# Mutational analysis of a nanobody designed against a Penicillium thioesterase domain-containing protein

Target, a thioesterase domain-containing protein from Penicillium (possibly one domain of it): MMNSLLQGYRPTFKPHPLGREAESLLLLSPAQQMCYYNGKLFGGYIALLMDRIIADCCKPAVTAYLNTSYLQSVPPTAPILLRAWPDRVEGRKIFLKGSLQIPGKASQDWIEAVKTEALFIGPKDPE

Starting nanobody (VHH), numbered sequentially along the chain: DVQLQASGGGSVQAGGSLRLSCVASQNISDFRWMGWYRQVPGSQRERVALIIGDFTQYAGSVEGRFTISRDNAKNSIYLQMNNLKPEDSAVYYCRAVLDGDYWGQGTQVTVSS

In silico complex, binder last:
Amino acid sequence: MMNSLLQGYRPTFKPHPLGREAESLLLLSPAQQMCYYNGKLFGGYIALLMDRIIADCCKPAVTAYLNTSYLQSVPPTAPILLRAWPDRVEGRKIFLKGSLQIPGKASQDWIEAVKTEALFIGPKDPE
Amino acid sequence: DVQLQASGGGSVQAGGSLRLSCVASQNISDFRWMGWYRQVPGSQRERVALIIGDFTQYAGSVEGRFTISRDNAKNSIYLQMNNLKPEDSAVYYCRAVLDGDYWGQGTQVTVSS
């Protein structure tokens, strides 16, 4: 069930001129530490997390596309900082950006391991 | 309102030890995460140590020498600094993250050769 895949997912929100930004810090449980390749968090699961944080910026809009760039591998035991924010709105089209960050090892605070550019579509008739 | 008070800085010879403390005005279990940062004049603050629940991580330059810890009963985190080097001299700040960033006032650490 989706709830077990999102254990520990607890978004917080900040106002944004185009709506809201979302952020969630995750420490994955052992059951969530999915690896297709040893030592690297499964890319499909990463895409699930990115879709969720982005959707929380713009509910009830639905996903049209997620263009996800995997900039470096994500260790399954690393804390994951998910962020999403709207980029622009054109009618029902809501363009969003997402980021998955992990702690930096050198002097960097957090480094971006994954970035997503997304399009979500708002409802035709507001309810 | 969240308040953080850092203390424990001072002057020490190279090879010595110091323990920094950071006391929060509320339960530290409420924070999403906390950390210790340091800054020398003219540079950006750099993260020295991170604590999220039981997870800890250190900057490479201090790993093996510094230890971050927490005491929920005292609403505090600590930074035990051993085998100090002159390059560890800086103002040390604690940080707590909840709905925003909260920073302590800083405590000076000076390590003489």

All structures and binding effects described here were computed rather than measured and, however plausible, remain predictions.

## Step 1: V97R

The V97R variant was predicted to bind more tightly than the starting design. In the binder's CDR3, Val97 had made no lasting target contact, whereas Arg97 formed a salt bridge with target Glu23. Binder Arg32 gave up its own bridge to Glu23 and hydrogen-bonded to the backbone of target Arg10. The long cationic side chain probably let an idle position engage the carboxylate. This variant became the template for further mutations.

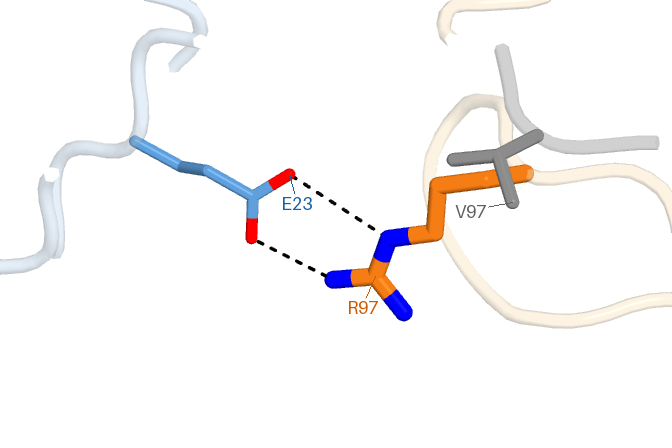
V97R beside target Glu23, with the old side chain in gray, the new one in orange and target residues in blue. Dashes in these pictures mark polar contacts in a single prediction; only those that persist from model to model count as bonds in the text.

## Step 2: R32M+I52E+F55H

When R32M+I52E+F55H was assessed, the binder was predicted to fall far short of the template. No reliable complex emerged. In the template, CDR1 Arg32 had bonded to the target's Arg10 backbone, while CDR2 Ile52 and Phe55 had covered target Leu27 and Pro79, with Ile52 also reaching Leu25. Polar groups may have suited this hydrophobic patch poorly, although the three effects could not be separated.

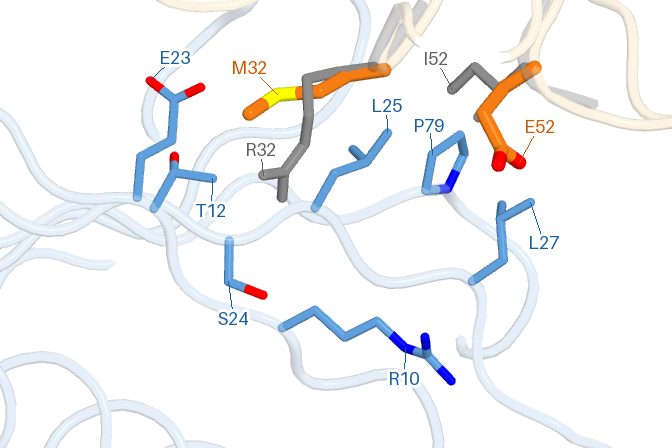
I52E and R32M laid onto the earlier pose, near target Arg10, Glu23, Leu25, Leu27 and Pro79.

## Step 3: R32V+L50I+R95N

With R32V+L50I+R95N, the modelled association deteriorated sharply. Binder Val32 lost the backbone hydrogen bond and only grazed target Leu25. CDR2 Leu50 had rested against target Pro103 and Trp110, but Ile50 merely brushed Pro103, and CDR3 Asn95 lost the salt bridge from Arg95 to target Asp109. The binder shifted, bringing its Trp33 and Phe55 against Pro103, which apparently did not offset the combined losses.

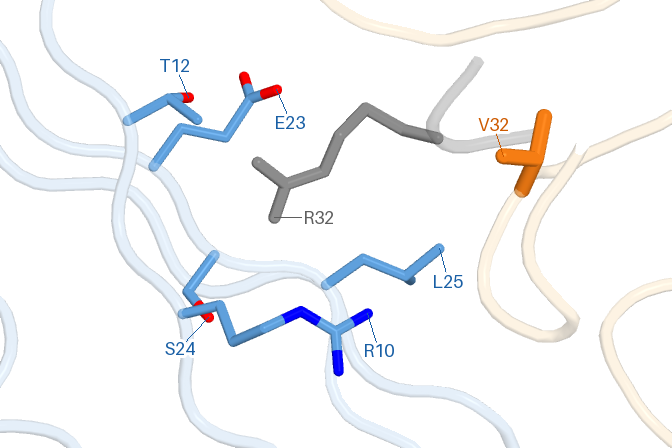
R32V with target Arg10, Thr12, Glu23, Ser24 and Leu25.

## Step 4: I52R

The I52R variant was expected to bind far less tightly than the template. Binder Ile52 had lain against target Leu25, Leu27 and Pro79, and with arginine there the binder could not be placed with confidence. A charged group is costly to bury among hydrocarbon side chains, which probably explained the loss.

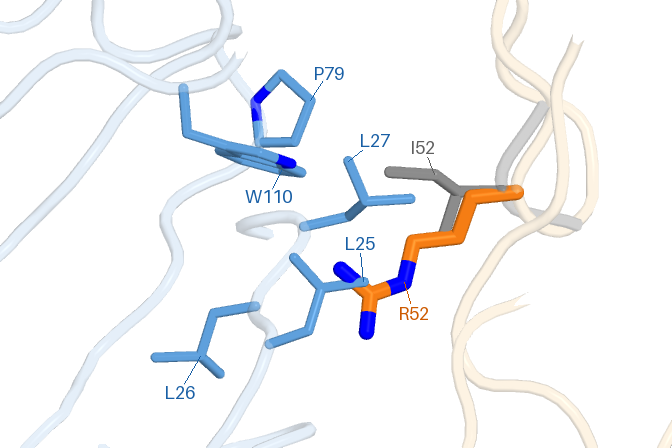
I52R superimposed on the earlier pose, among target Leu25, Leu27, Pro79 and Trp110.

## Step 5: R32D+W33Q+R95Y

Assessment of R32D+W33Q+R95Y indicated much weaker predicted binding than the template's. No dependable binding mode was found. The mutations removed the binder's Arg32 hydrogen bond, its Arg95 salt bridge and the CDR1 Trp33 ring that had met target Leu25 and Trp110. Asp32 may also have been repelled by target Glu23, but no single cause was isolated.

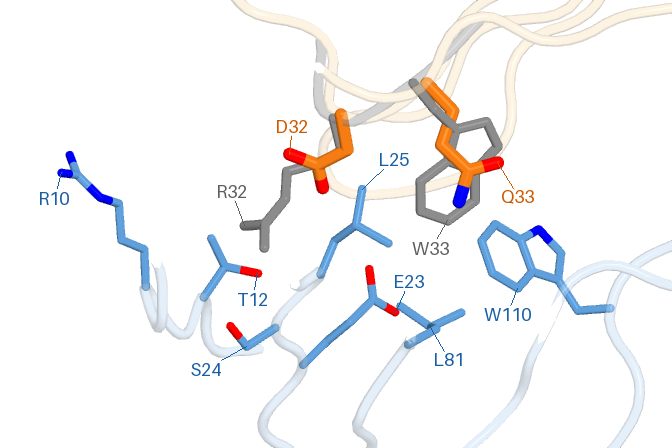
R32D and W33Q laid onto the earlier pose, near target Arg10, Glu23, Leu25 and Trp110.

## Step 6: F55T

With F55T, the computed association worsened greatly. The ring of binder Phe55 had covered target Leu27 and Pro79, and the threonine variant gave no credible complex. A short, partly polar side chain presumably could not supply the broad nonpolar surface that this patch required.

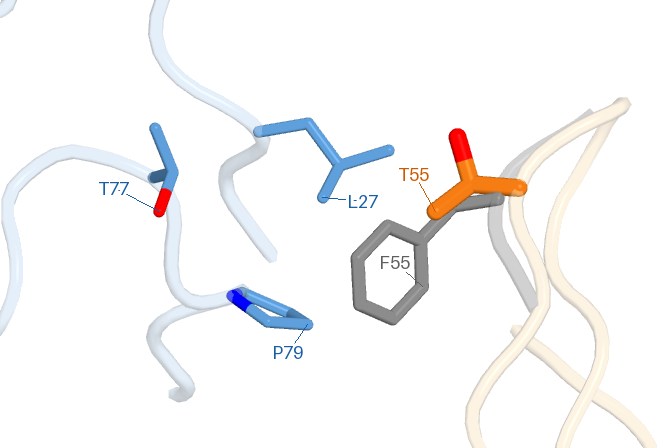
F55T overlaid on the earlier pose, beside target Leu27, Thr77 and Pro79.

## Step 7: R32K+L50P+I52S

The R32K+L50P+I52S variant was predicted to bind much more weakly than the template. Its placement was uncertain, so no new contacts could be assigned. Binder Ser52 offered little surface to target Leu25, Leu27 and Pro79, and Pro50 may have distorted the binder's backbone while forfeiting the leucine's packing. The effect of lysine at binder position 32 could not be judged in this company.

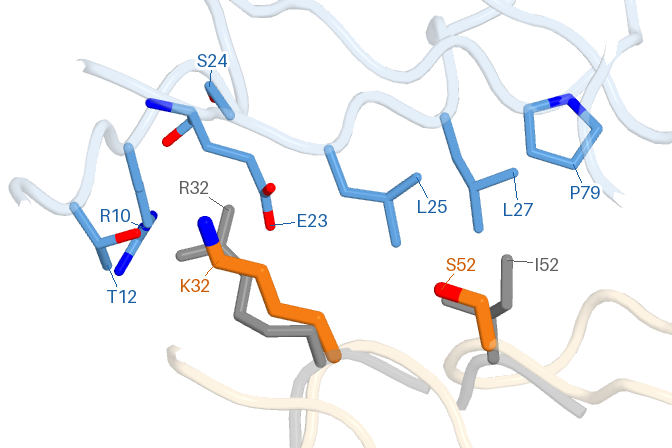
I52S and R32K laid onto the earlier pose, near target Arg10, Glu23, Leu25, Leu27 and Pro79.

## Step 8: L50F

On assessment of L50F, the binder underperformed the template in the prediction. Binder Phe50 kept the leucine's contact with target Pro103 but lost that with Trp110. Binder Ile52 also parted from target Leu27, and binder Arg32 lay close to the like-charged target Arg10. The rigid ring seemed to fit less well than leucine, despite its larger hydrophobic surface.

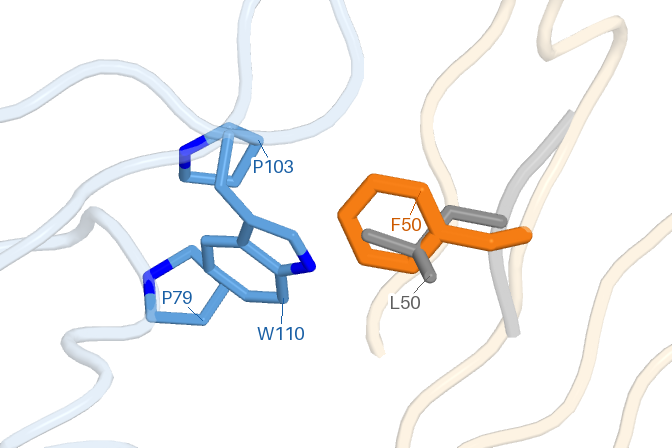
L50F with target Pro79, Pro103 and Trp110.

## Step 9: R95G

With R95G, the predicted association held. Glycine abolished the salt bridge from binder position 95 to target Asp109, and the binder's framework Tyr37 lost its hydrogen bond and packing there too. Meanwhile, binder Arg32 gained a salt bridge and a backbone hydrogen bond with target Glu23. These may have compensated, or framework Arg47 may have sufficed as a partner for Asp109. The template retained Arg95.

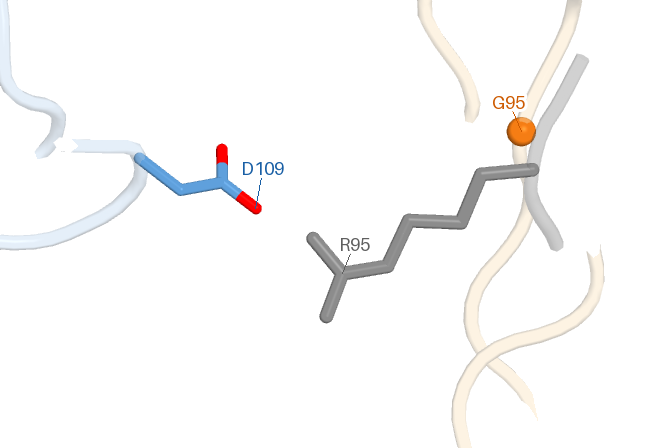
R95G beside target Asp109.

## Step 10: R97A

The R97A variant was computed to bind less tightly than the template. Binder Ala97 made no persistent contact, so the salt bridge to target Glu23 disappeared, as did the bond from binder Arg32 to the target's Arg10 backbone. Together with step 1, this suggested that position 97 benefited from a polar side chain able to reach Glu23.

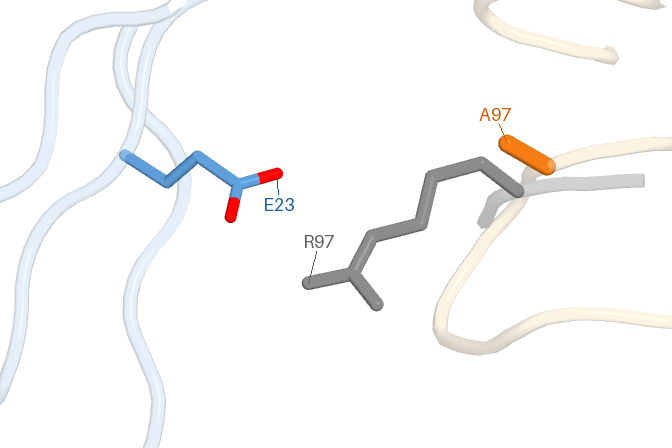
R97A beside target Glu23.

## Step 11: W33K+L50D+F55Y

When W33K+L50D+F55Y was assessed, predicted binding fell far below the template's. No trustworthy arrangement of the two chains was obtained. Charges had replaced binder Trp33 and Leu50, both previously in contact with target Trp110, and position 55 had gained a hydroxyl near target Leu27 and Pro79. Loss of hydrophobic packing was a plausible cause, though the individual contributions were unresolved.

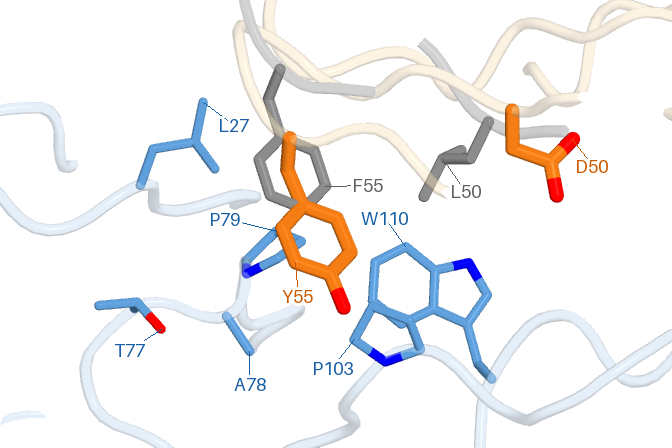
F55Y and L50D with target Leu27, Pro79, Pro103 and Trp110.

## Step 12: W33D

With W33D, the modelled association declined. Binder Trp33 had nestled against target Leu25 and Trp110, whereas Asp33 only skimmed Leu25. The binder's Arg32 hydrogen bond was also lost, along with packing by its Tyr37 and Arg47. The large indole therefore appeared both to cover nonpolar surface and to help seat the surrounding interface.

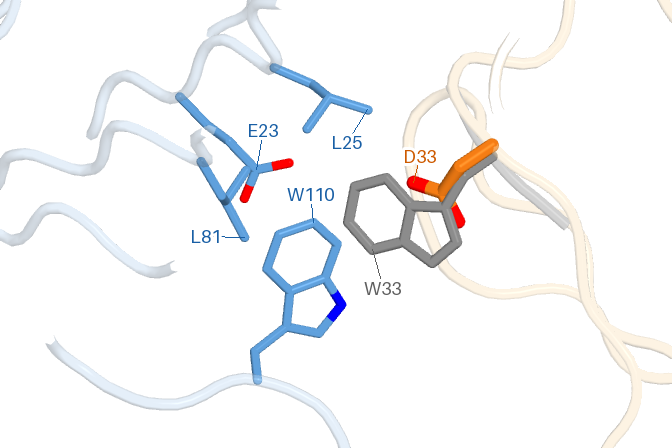
W33D with target Glu23, Leu25, Leu81 and Trp110.

## Step 13: I52H

The I52H variant was predicted to bind far less tightly than the template. As with arginine at this binder position, no convincing complex formed. Histidine is often uncharged, so the result suggested that polarity or a flat shape was also unwelcome where isoleucine had fitted against target Leu25, Leu27 and Pro79.

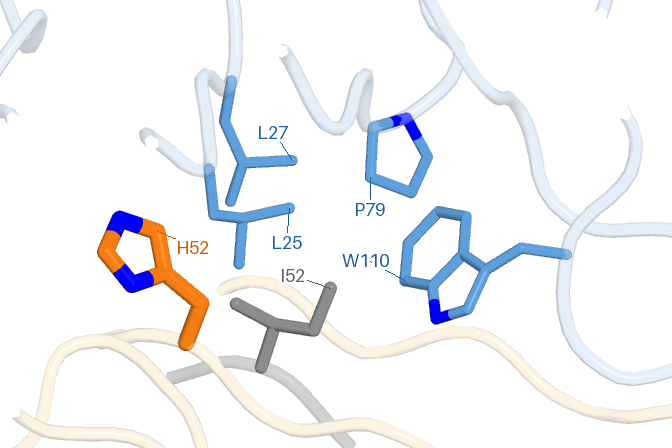
I52H laid onto the earlier pose, among target Leu25, Leu27, Pro79 and Trp110.

## Step 14: R32K+A59H+R97H

On assessment of R32K+A59H+R97H, the binder was predicted to outperform the template. Binder Lys32 traded the bond to target Arg10 for hydrogen bonds to target Thr12 and the Glu23 backbone, a salt bridge with Glu23, and packing against Thr12 and Leu25. Binder His97 replaced the arginine's salt bridge with a hydrogen bond and close contact to Glu23. In CDR2, Ala59 had only brushed target Lys105, while His59 leaned on target Ala106.

Binder Arg47 and Gln57 lost contact with target Pro103. The richer network around Glu23 may have outweighed this, but the gain belonged to the mutations as a set. All three entered the template.

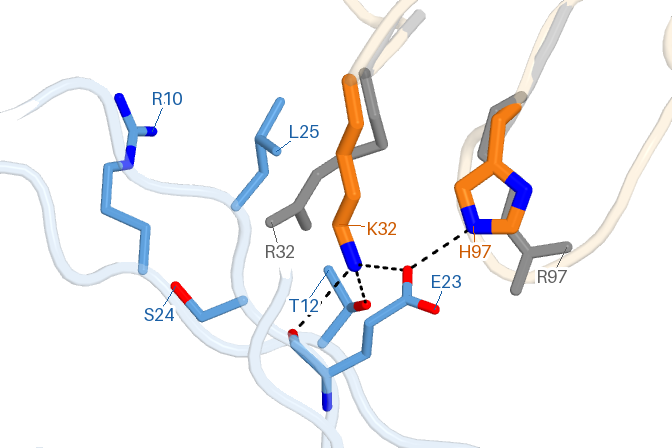
R32K and R97H with target Arg10, Thr12, Glu23, Ser24 and Leu25.

## Step 15: H97R

With H97R, the computed association was essentially unchanged. Binder Arg97 exchanged the histidine's hydrogen bond and packing for a salt bridge with target Glu23, but came near the like-charged target Arg83, which may have offset any benefit. The tie suggested that the gain in step 14 owed more to binder Lys32, His59 or both. His97 was retained.

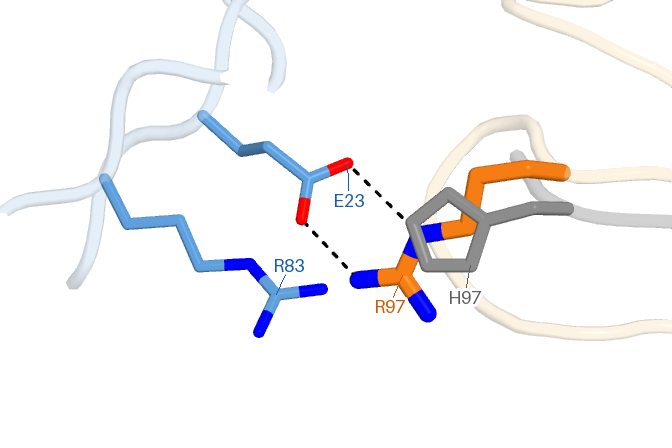
H97R with target Glu23 and Arg83.

## Step 16: D99E

The D99E variant was expected to bind about as tightly as the template. In the binder's CDR3, Asp99 had touched target Lys14, and the longer Glu99 touched target Thr12 instead. Neither formed a salt bridge, so one modest contact seemed simply to replace another. Asp99 stayed in the template.

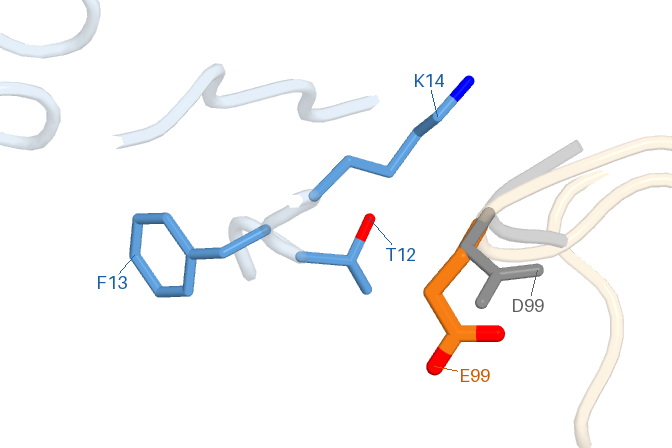
D99E with target Thr12, Phe13 and Lys14.

## Step 17: L50R

When L50R was assessed, the binder surpassed the template in predicted binding. Binder Leu50 had contacted target Pro103 in this template, whereas Arg50 lay along target Asp109 and Trp110 and hydrogen-bonded to the Asp109 backbone. Binder Ile52 gained contact with Trp110, Phe55 with Pro103, and Lys32 with target Glu23. Binder Tyr37 and Arg47 ceded their packing against Asp109, and Arg47 its backbone bond there.

Arginine probably suited this mixed surface because its flexible stem could pack while its tip donated a hydrogen bond. L50R was carried forward.

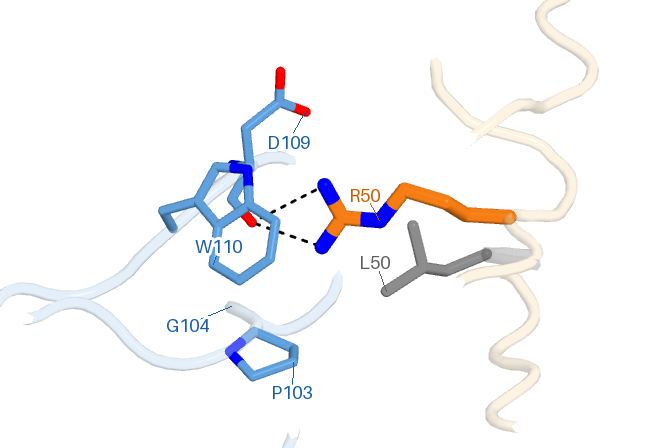
L50R with target Pro103, Gly104, Asp109 and Trp110.

## Step 18: R50Y

With R50Y, the predicted association deteriorated severely. Binder Tyr50 contacted target Pro103 but lost the arginine's interactions with Asp109 and Trp110. Binder Arg47 recovered its bond to the Asp109 backbone and His59 met target Ala106, without rescuing the design. As with phenylalanine in step 8, a rigid ring seemed poorly shaped to engage Trp110 from this position.

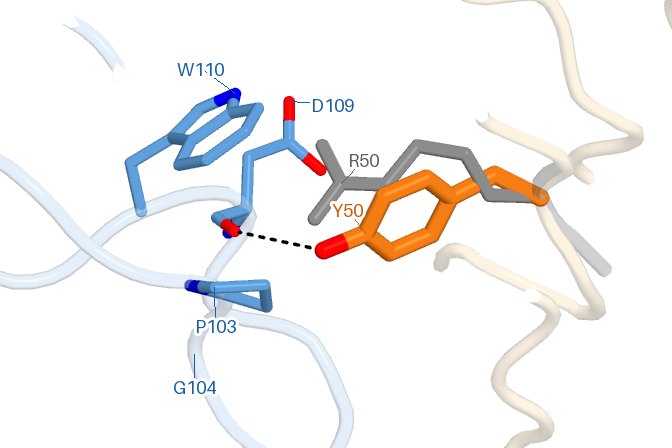
R50Y with target Pro103, Gly104, Asp109 and Trp110.

## Step 19: K32Q+R50L+F55Y

The K32Q+R50L+F55Y variant was predicted to bind much less tightly than the template. Neutral Gln32 in the binder lost the lysine's salt bridge and hydrogen bonds, making only glancing contacts around target Thr12 and Glu23. Binder Leu50 returned to target Pro103, and Tyr55 covered target Leu27 and Pro79 instead of Pro79 and Pro103. Binder Gln57 also lost a hydrogen bond to the target's Gly104 backbone. Reversing step 17 probably contributed, but the shares of the three mutations were unknown.

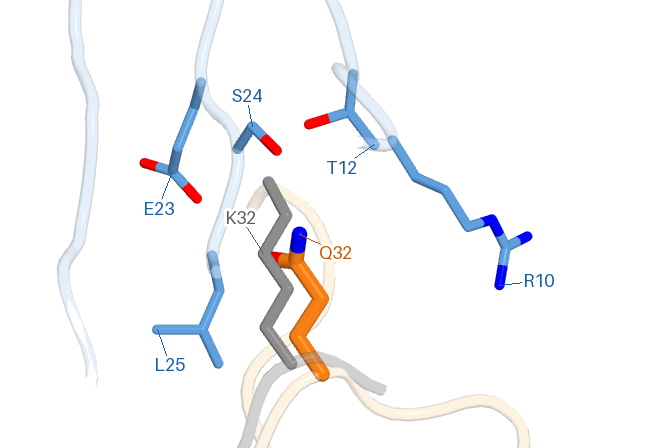
K32Q with target Arg10, Thr12, Glu23, Ser24 and Leu25.

## Final design and preferences of the target

The best design was that of step 17, which differed from the start by R32K+L50R+A59H+V97H. It had a confidently modelled interface and was predicted to bind far better than the starting nanobody.

Final sequence: DVQLQASGGGSVQAGGSLRLSCVASQNISDFKWMGWYRQVPGSQRERVARIIGDFTQYHGSVEGRFTISRDNAKNSIYLQMNNLKPEDSAVYYCRAHLDGDYWGQGTQVTVSS

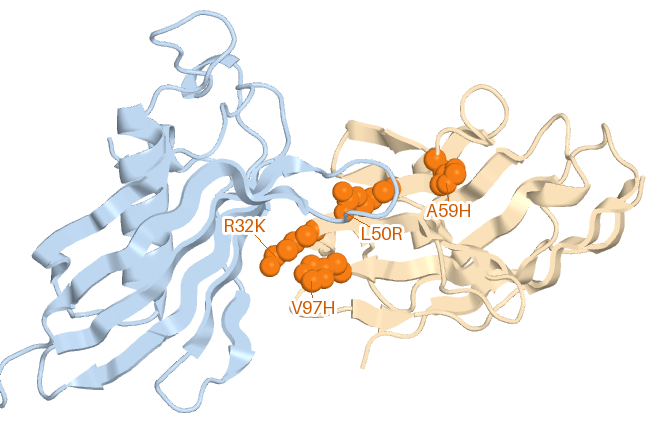
The final complex, with the target in pale blue, the binder in pale orange and side chains that differ from the start as orange spheres.

The predictions favored a hydrophobic center made of binder Trp33, Ile52 and Phe55, which in the final model together covered target Leu25, Pro79, Leu81, Pro103 and Trp110. Large aromatic side chains suited positions 33 and 55, and a branched aliphatic one suited position 52. Every polar or charged replacement tried there, alone or in combination, lowered predicted binding, although other nonpolar residues went untested.

Around this center, the predictions favored cations and hydrogen-bond donors facing the target's acidic residues. Target Glu23 was well served by binder Lys32, whose benefit was never isolated, together with histidine or arginine at position 97. Target Asp109 and Trp110 were best matched by binder Arg50, with binder Arg47 and Gln57 bonding to the neighboring loop backbone. Binder Arg95 also paired with Asp109 but was dispensable in an earlier template, and position 99 accepted either acidic residue.

The predictions argued against aromatic rings at binder position 50, small nonpolar residues at position 97 and, above all, polar substitutions at positions 52 and 55.